Q: The target is a nitroreductase from Actinomycetota.

Target sequence: MDVREINKRVIAQYRAGAEIEGMRRDRLLLLTTTGRRSGAPHTTPMMFHRDGDRVLVIASNQGAPRHPEWYLNLSADPAVTVELGDETYSATAQPLRDEDYDRVWADITRRYPFFADHEKQAGRTIPVVALRRMP

Starting minibinder sequence: MKEKELLKEIKKIEKEILEEEFDPGSRKYVQPLFKQMYKDIKELAKEGDSLDEIEEKLEDRFAHDNAVAAVAVFLLFERLKKAAKKQ

A: All the structures and outcomes here are computed predictions, and none has been confirmed by experiment.

Q: What happens when the binder takes Tyr29 to His, Glu56 to Val, Asn66 to His and Leu75 to Tyr?

A: This candidate ranks worse than the start. In the starting design, Tyr29 rests against target Val3, Glu56 forms a salt bridge with target Arg27, and Asn66 hydrogen-bonds to target Gln62. Disturbing any of these could matter, but the candidate has no reliable placement, so its contacts are unknown.

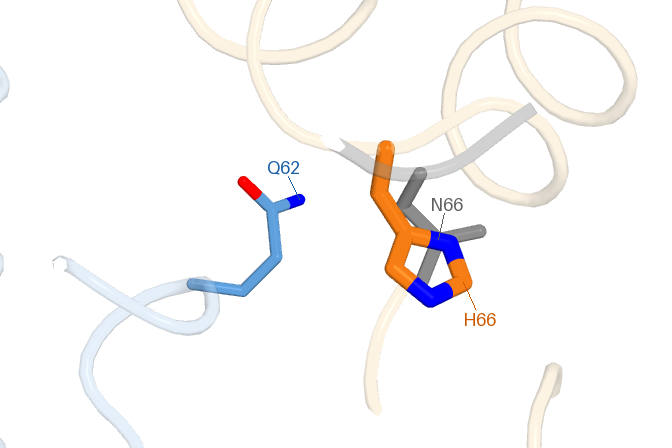
Binder Asn66 to His beside target Gln62, with the old side chain gray, the new one orange and the target blue. These views use one predicted model apiece and draw its polar contacts as dashes; the text goes by what most predictions agree on, which may be fewer bonds.

Q: What about Glu56 to Ser with Asp65 to Gln?

A: Predicted binding is weaker than for the start, and the docking is uncertain. Serine cannot keep the salt bridge to target Arg27, and the longer glutamine may disturb the hydrogen bond from Asp65 to target Gln62. Neither mutation is kept.

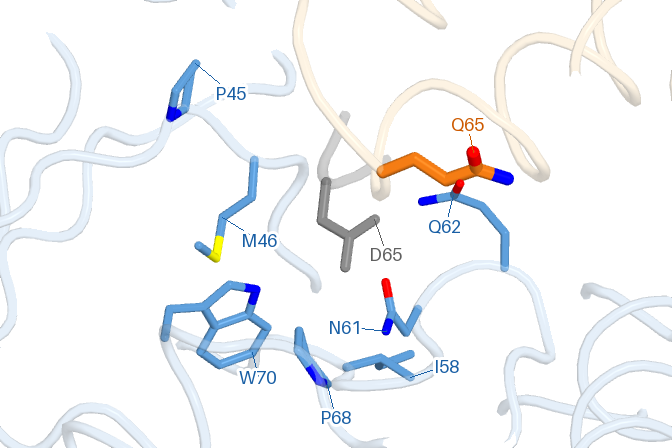
Asp65 to Gln, overlaid on the earlier pose, near target Met46, Gln62 and Trp70.

Q: And Asp60 to Glu, His64 to Asp, Val68 to Asn and Ala70 to Val?

A: That set ranks far worse than the start, with no dependable pose. Binder His64 lies against target Met47 and Phe115, and Val68 against target Val3 and Ile6. Putting aspartate and asparagine on these greasy surfaces probably strips them of water with little in return. Lengthening Asp60 might also upset its salt bridge with target Arg27.

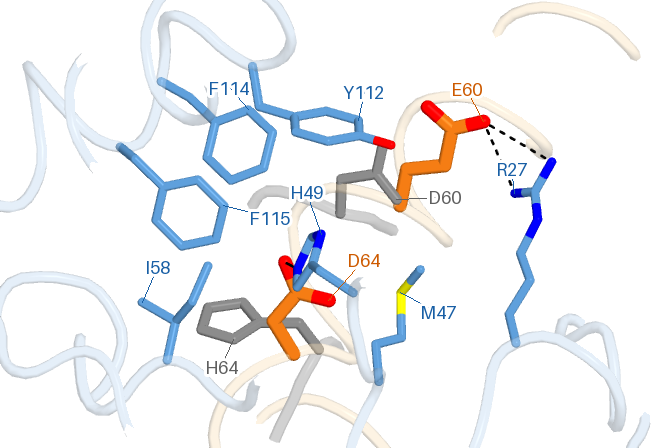
His64 to Asp and Asp60 to Glu, with target Arg27, Met47, Phe114 and Phe115.

Q: How do Phe22 to Met, Asp65 to His, Asn66 to Leu and Ala67 to Tyr fare?

A: Predicted affinity falls sharply, so the start remains the best design so far. Phe22 originally covers target Met1 and Val3, Asp65 and Asn66 hydrogen-bond to target Gln62, and Ala67 meets target Val10. Tyrosine may be too bulky there, though the model is too unsure of the complex to show it.

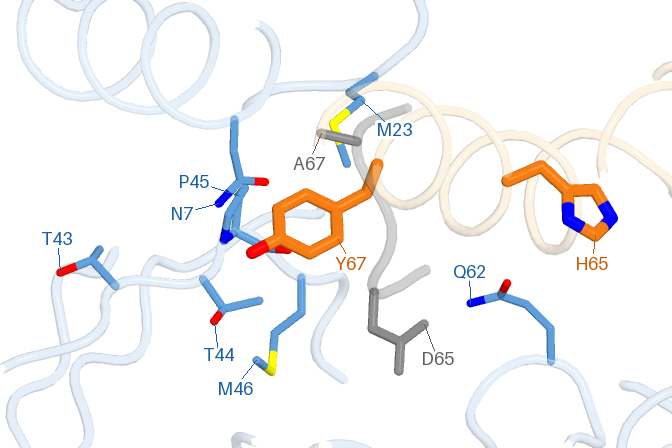
Ala67 to Tyr and Asp65 to His, overlaid on the earlier pose, near target Asn7, Pro45 and Gln62.

Q: What comes of Asp23 to Glu, Glu59 to Ile, Ala67 to Thr and Val71 to Lys?

A: This candidate is predicted to bind more tightly and becomes the best design so far. Lys71 keeps valine's contacts with target Met1 and Ile6 and adds a salt bridge to target Glu21, as suits a hydrocarbon stem with a charged tip. Thr67 reaches beyond target Val10 to Ile6, Asn7 and Pro45. Ile59 settles against target Gly22, which glutamate only grazes, and Glu23 keeps the backbone hydrogen bond to target Met1. Binder Val68 loses its contact with target Ile6. No single mutation can be given the credit.

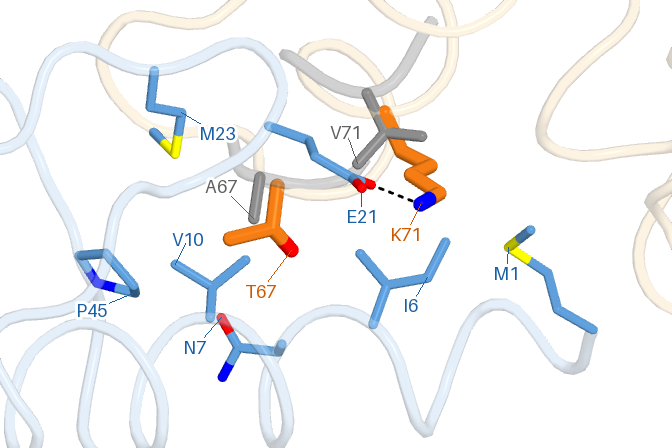
Ala67 to Thr and Val71 to Lys, with target Met1, Ile6, Asn7, Val10, Glu21 and Pro45.

Q: On that design, what do Glu56 to Arg and Leu75 to Trp do?

A: They are computed to be strongly unfavorable, leaving no trustworthy pose. In the best design so far, Glu56 pairs with target Arg24, so an arginine might be repelled. Leu75 only brushes target Met1, and the part played by tryptophan is unclear.

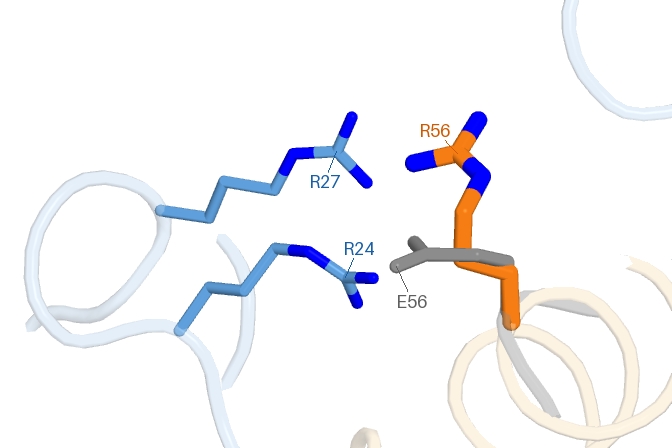
Glu56 to Arg, overlaid on the earlier pose, near target Arg24 and Arg27.

Q: And Ser26 to Asp alone?

A: Predicted binding is much weaker. Ser26 sits against target Val3 and hydrogen-bonds to its backbone. The new arrangement is uncertain, but aspartate is larger, charged and lacks serine's hydroxyl, so it probably fits this close approach badly. Nearby target Asp2 may also repel it.

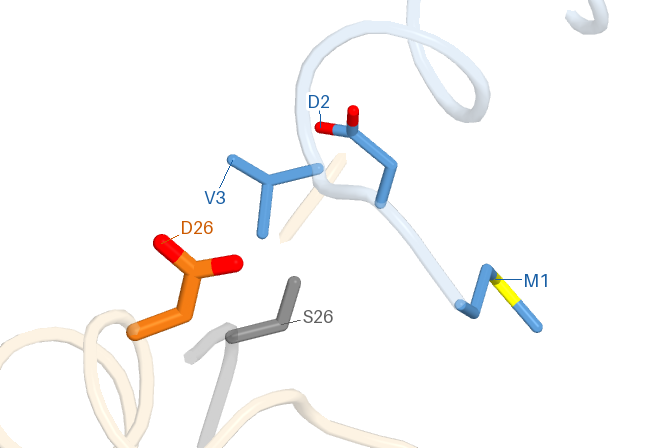
Ser26 to Asp beside target Met1, Asp2 and Val3.

Q: What does His64 to Gln do?

A: It ranks better and is carried forward. Gln64 preserves the backbone hydrogen bond to target Met47 and the packing against target Met47 and Phe115, while trading a hydrogen bond with target Ser60 for one with target His49. The flexible amide may suit this site better than a rigid ring. Elsewhere, binder Phe74 gains contact with target Gly22, while Asp65 and Thr67 lose their packing against target Met46 and Ile6, respectively.

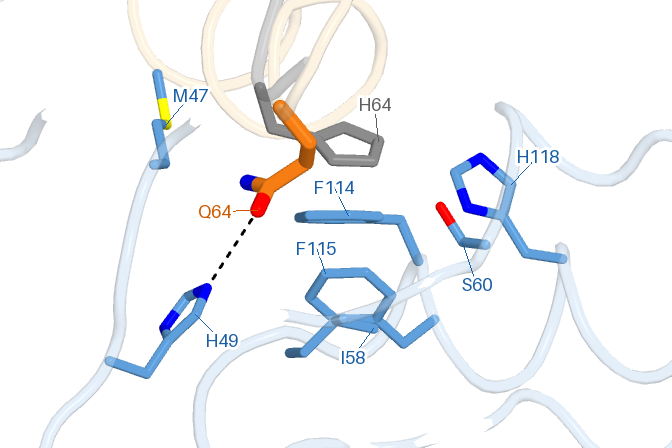
His64 to Gln among target Met47, His49, Ser60 and Phe115.

Q: How about Tyr29 to Leu?

A: Predicted affinity is about the same, and tyrosine stays. Leucine only skims target Val3, where tyrosine packs against it, which suggests that this contact contributes little. Binder Arg61 also gains a backbone hydrogen bond to target His118, which could offset a small loss.

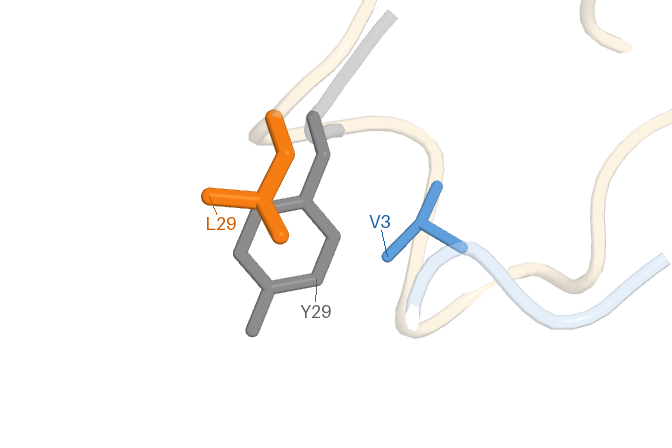
Tyr29 to Leu beside target Val3.

Q: What follows from Glu43 to Lys with Ala63 to Thr?

A: The pair is predicted to bind more weakly and is dropped. Lys43 comes just within reach of target Asp117, Thr63 presses on target Met23 where alanine hardly reaches, and binder Val68 regains target Ile6. These added contacts do not explain the decline.

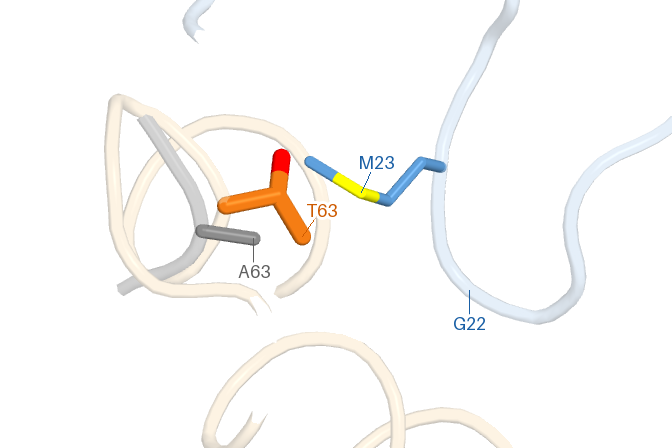
Ala63 to Thr beside target Gly22 and Met23.

Q: And Ala63 to Lys, Ala70 to Ser, Lys71 to Tyr and Phe74 to Met?

A: This candidate ranks far worse and cannot be placed with confidence. Tyrosine cannot form the salt bridge that Lys71 makes with target Glu21. Serine puts a polar group where Ala70 meets target Met23, and methionine removes the ring lying over target Glu21 and Gly22. Any of these, or the long lysine at 63, could contribute.

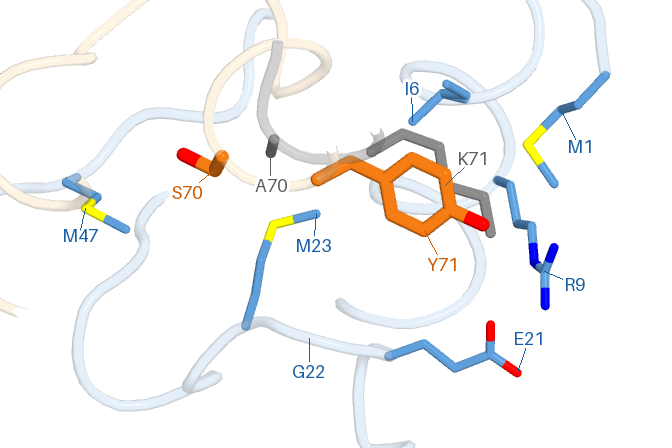
Lys71 to Tyr and Ala70 to Ser, with target Met1, Ile6, Glu21 and Met23.

Q: What about Glu56 to Ser with Val73 to Ile?

A: Predicted affinity rises, making this the best design so far. Neither position has a steady target contact just before or after the change, so the effect may be indirect. Binder Arg61 gains a backbone hydrogen bond to target His118 and Val68 regains target Ile6, while Asn66 loses its hydrogen bond to target Gln62. Ser56 also appears in the earlier, worse-ranked pairing with Gln65, so the accompanying mutation or the background seems to matter.

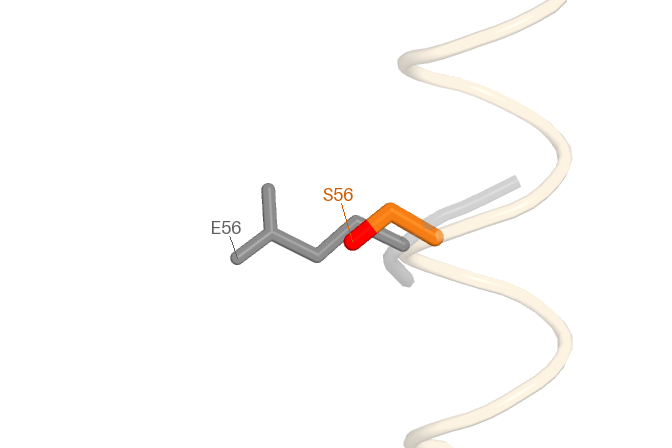
Glu56 to Ser, with no target residue close enough to be drawn.

Q: How do Arg61 to Glu and Ala63 to Thr compare with that?

A: They rank far worse, and the binding geometry is unresolved. Arg61 lies against target Phe114 and forms a salt bridge with target Asp117, so glutamate would replace attraction with likely repulsion. Thr63 may share the blame.

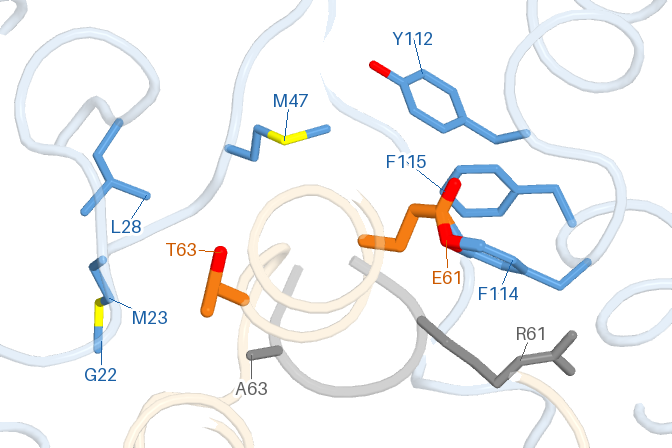
Arg61 to Glu and Ala63 to Thr, with target Met23, Met47 and Phe114.

Q: What happens with Tyr29 to Glu, Arg61 to Glu, Ala70 to Gly and Lys71 to Glu?

A: Predicted binding is far weaker, with no convincing pose. Binder Arg61 and Lys71 pair with target Asp117 and Glu21, respectively, and reversing their charges would set acid against acid. That is a plausible cause, though the other mutations cannot be separated from it.

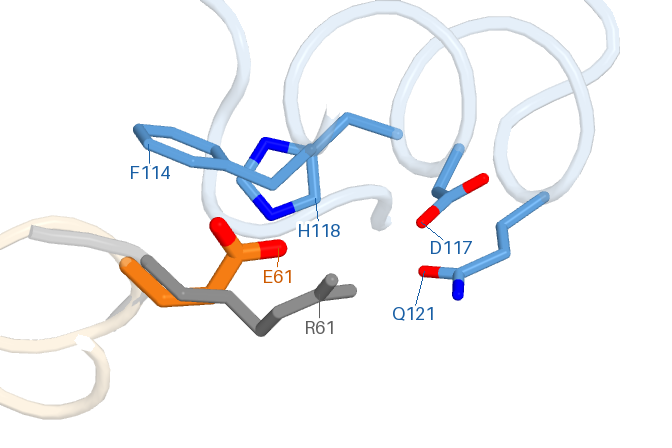
Arg61 to Glu, overlaid on the earlier pose, near target Phe114, Asp117 and His118.

Q: And Glu23 to Ile, Phe62 to Leu, Asn66 to Gln and Leu75 to Gln?

A: The combination is computed to be highly unfavorable, and its contacts are uncertain. Glu23 lies along target Met1 and Asp2, and Phe62 holds target Gln62 through packing and a backbone hydrogen bond. New side chains could shift these backbones. Asn66 and Leu75 have only marginal contact, making them less obvious causes.

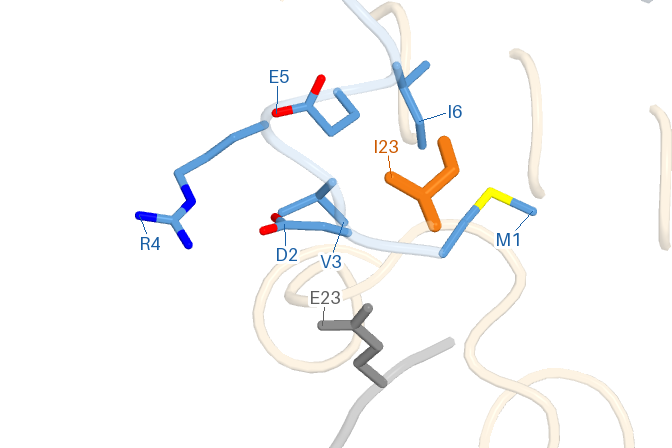
Glu23 to Ile, overlaid on the earlier pose, near target Met1, Asp2 and Val3.

Q: What does Arg61 to Glu do by itself?

A: Predicted affinity falls steeply. Glu61 still rests on target Phe114, and it touches and hydrogen-bonds to target His118, but the salt bridge to target Asp117 is gone. This points to charge as the important feature, and the mutation could be enough to account for both earlier candidates that contain it.

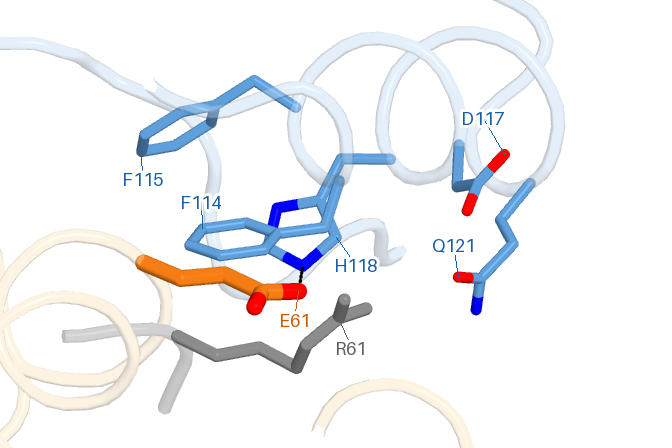
Arg61 to Glu among target Phe114, Asp117, His118 and Gln121.

Q: What about Glu23 to Asp, Ile59 to Glu, Gln64 to His and Thr67 to Ala, all starting residues?

A: Restoring them ranks far worse than the best design so far. His64 touches target Met47 and Phe114 but here lacks glutamine's hydrogen bonds to target His49 and the Met47 backbone. Ala67 keeps target Val10 while giving up threonine's hydrogen bond to target Asn7 and its contact with Pro45. Asp23 still holds target Met1, and position 59 stays peripheral, so the losses at 64 and 67 are the likelier explanation.

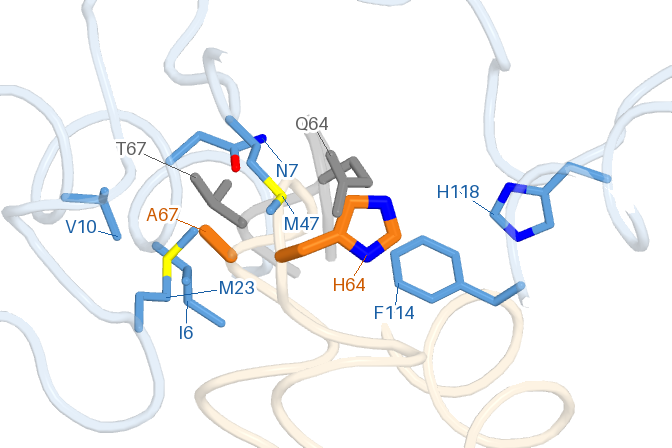
Gln64 to His and Thr67 to Ala, with target Asn7, Val10, Met47 and Phe114.

Q: And Ala70 to Gly alone?

A: The ranking is essentially unchanged, and alanine stays. Without the methyl group, packing against target Met23 fades to a light touch, while binder Asn66 recovers its hydrogen bond to target Gln62. The methyl appears dispensable.

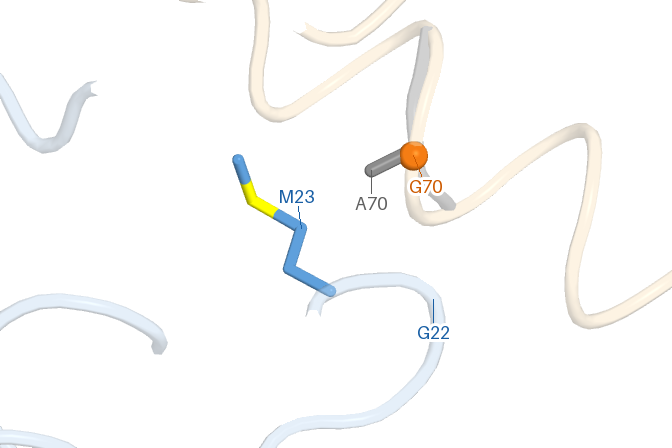
Ala70 to Gly beside target Gly22 and Met23.

Q: Which design is best overall?

A: It is the one combining Asp23 to Glu, Glu56 to Ser, Glu59 to Ile, His64 to Gln, Ala67 to Thr, Val71 to Lys and Val73 to Ile. It ranks far better than the start, and its interface is predicted with confidence.

Final sequence: MKEKELLKEIKKIEKEILEEEFEPGSRKYVQPLFKQMYKDIKELAKEGDSLDEIESKLIDRFAQDNTVAAKAIFLLFERLKKAAKKQ

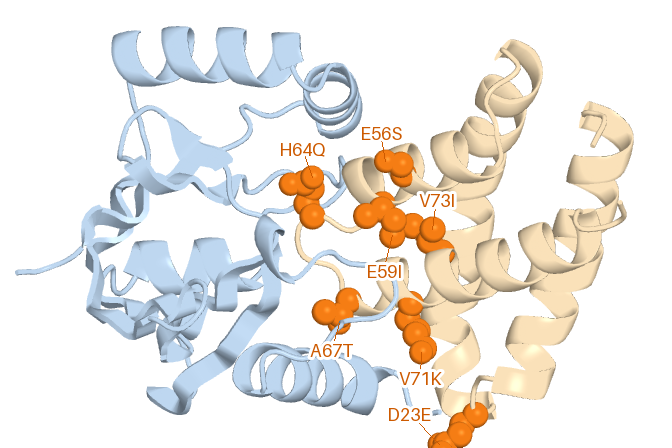
The whole final complex, with the target pale blue, the binder pale orange and side chains that differ from the start as orange spheres.

Q: What does this target want from a binder?

A: The predictions most clearly favor three binder residues, each supported by a single mutation: a positive Arg61 facing target Asp117, a neutral polar Gln64 reaching target His49 beside Met47 and Phe115, and a small Ser26 against the backbone of target Val3.

With less certainty, because the mutations come in groups, they favor Thr67 between target Asn7, Val10 and Pro45, and Lys71 lying across target Met1 and Ile6 to pair with target Glu21. The modelled interface also includes the hydrophobic binder residues Phe22, Val68 and Phe74, backbone hydrogen bonds to target Met1, and a salt bridge from binder Asp60 to target Arg27.

Leucine at binder position 29 and glycine at 70 are tolerated. The predictions argue against aspartate at 26 and glutamate at 61 and, more tentatively, against acids at 64 or 71, a polar residue at 68 and a bulky ring at 67.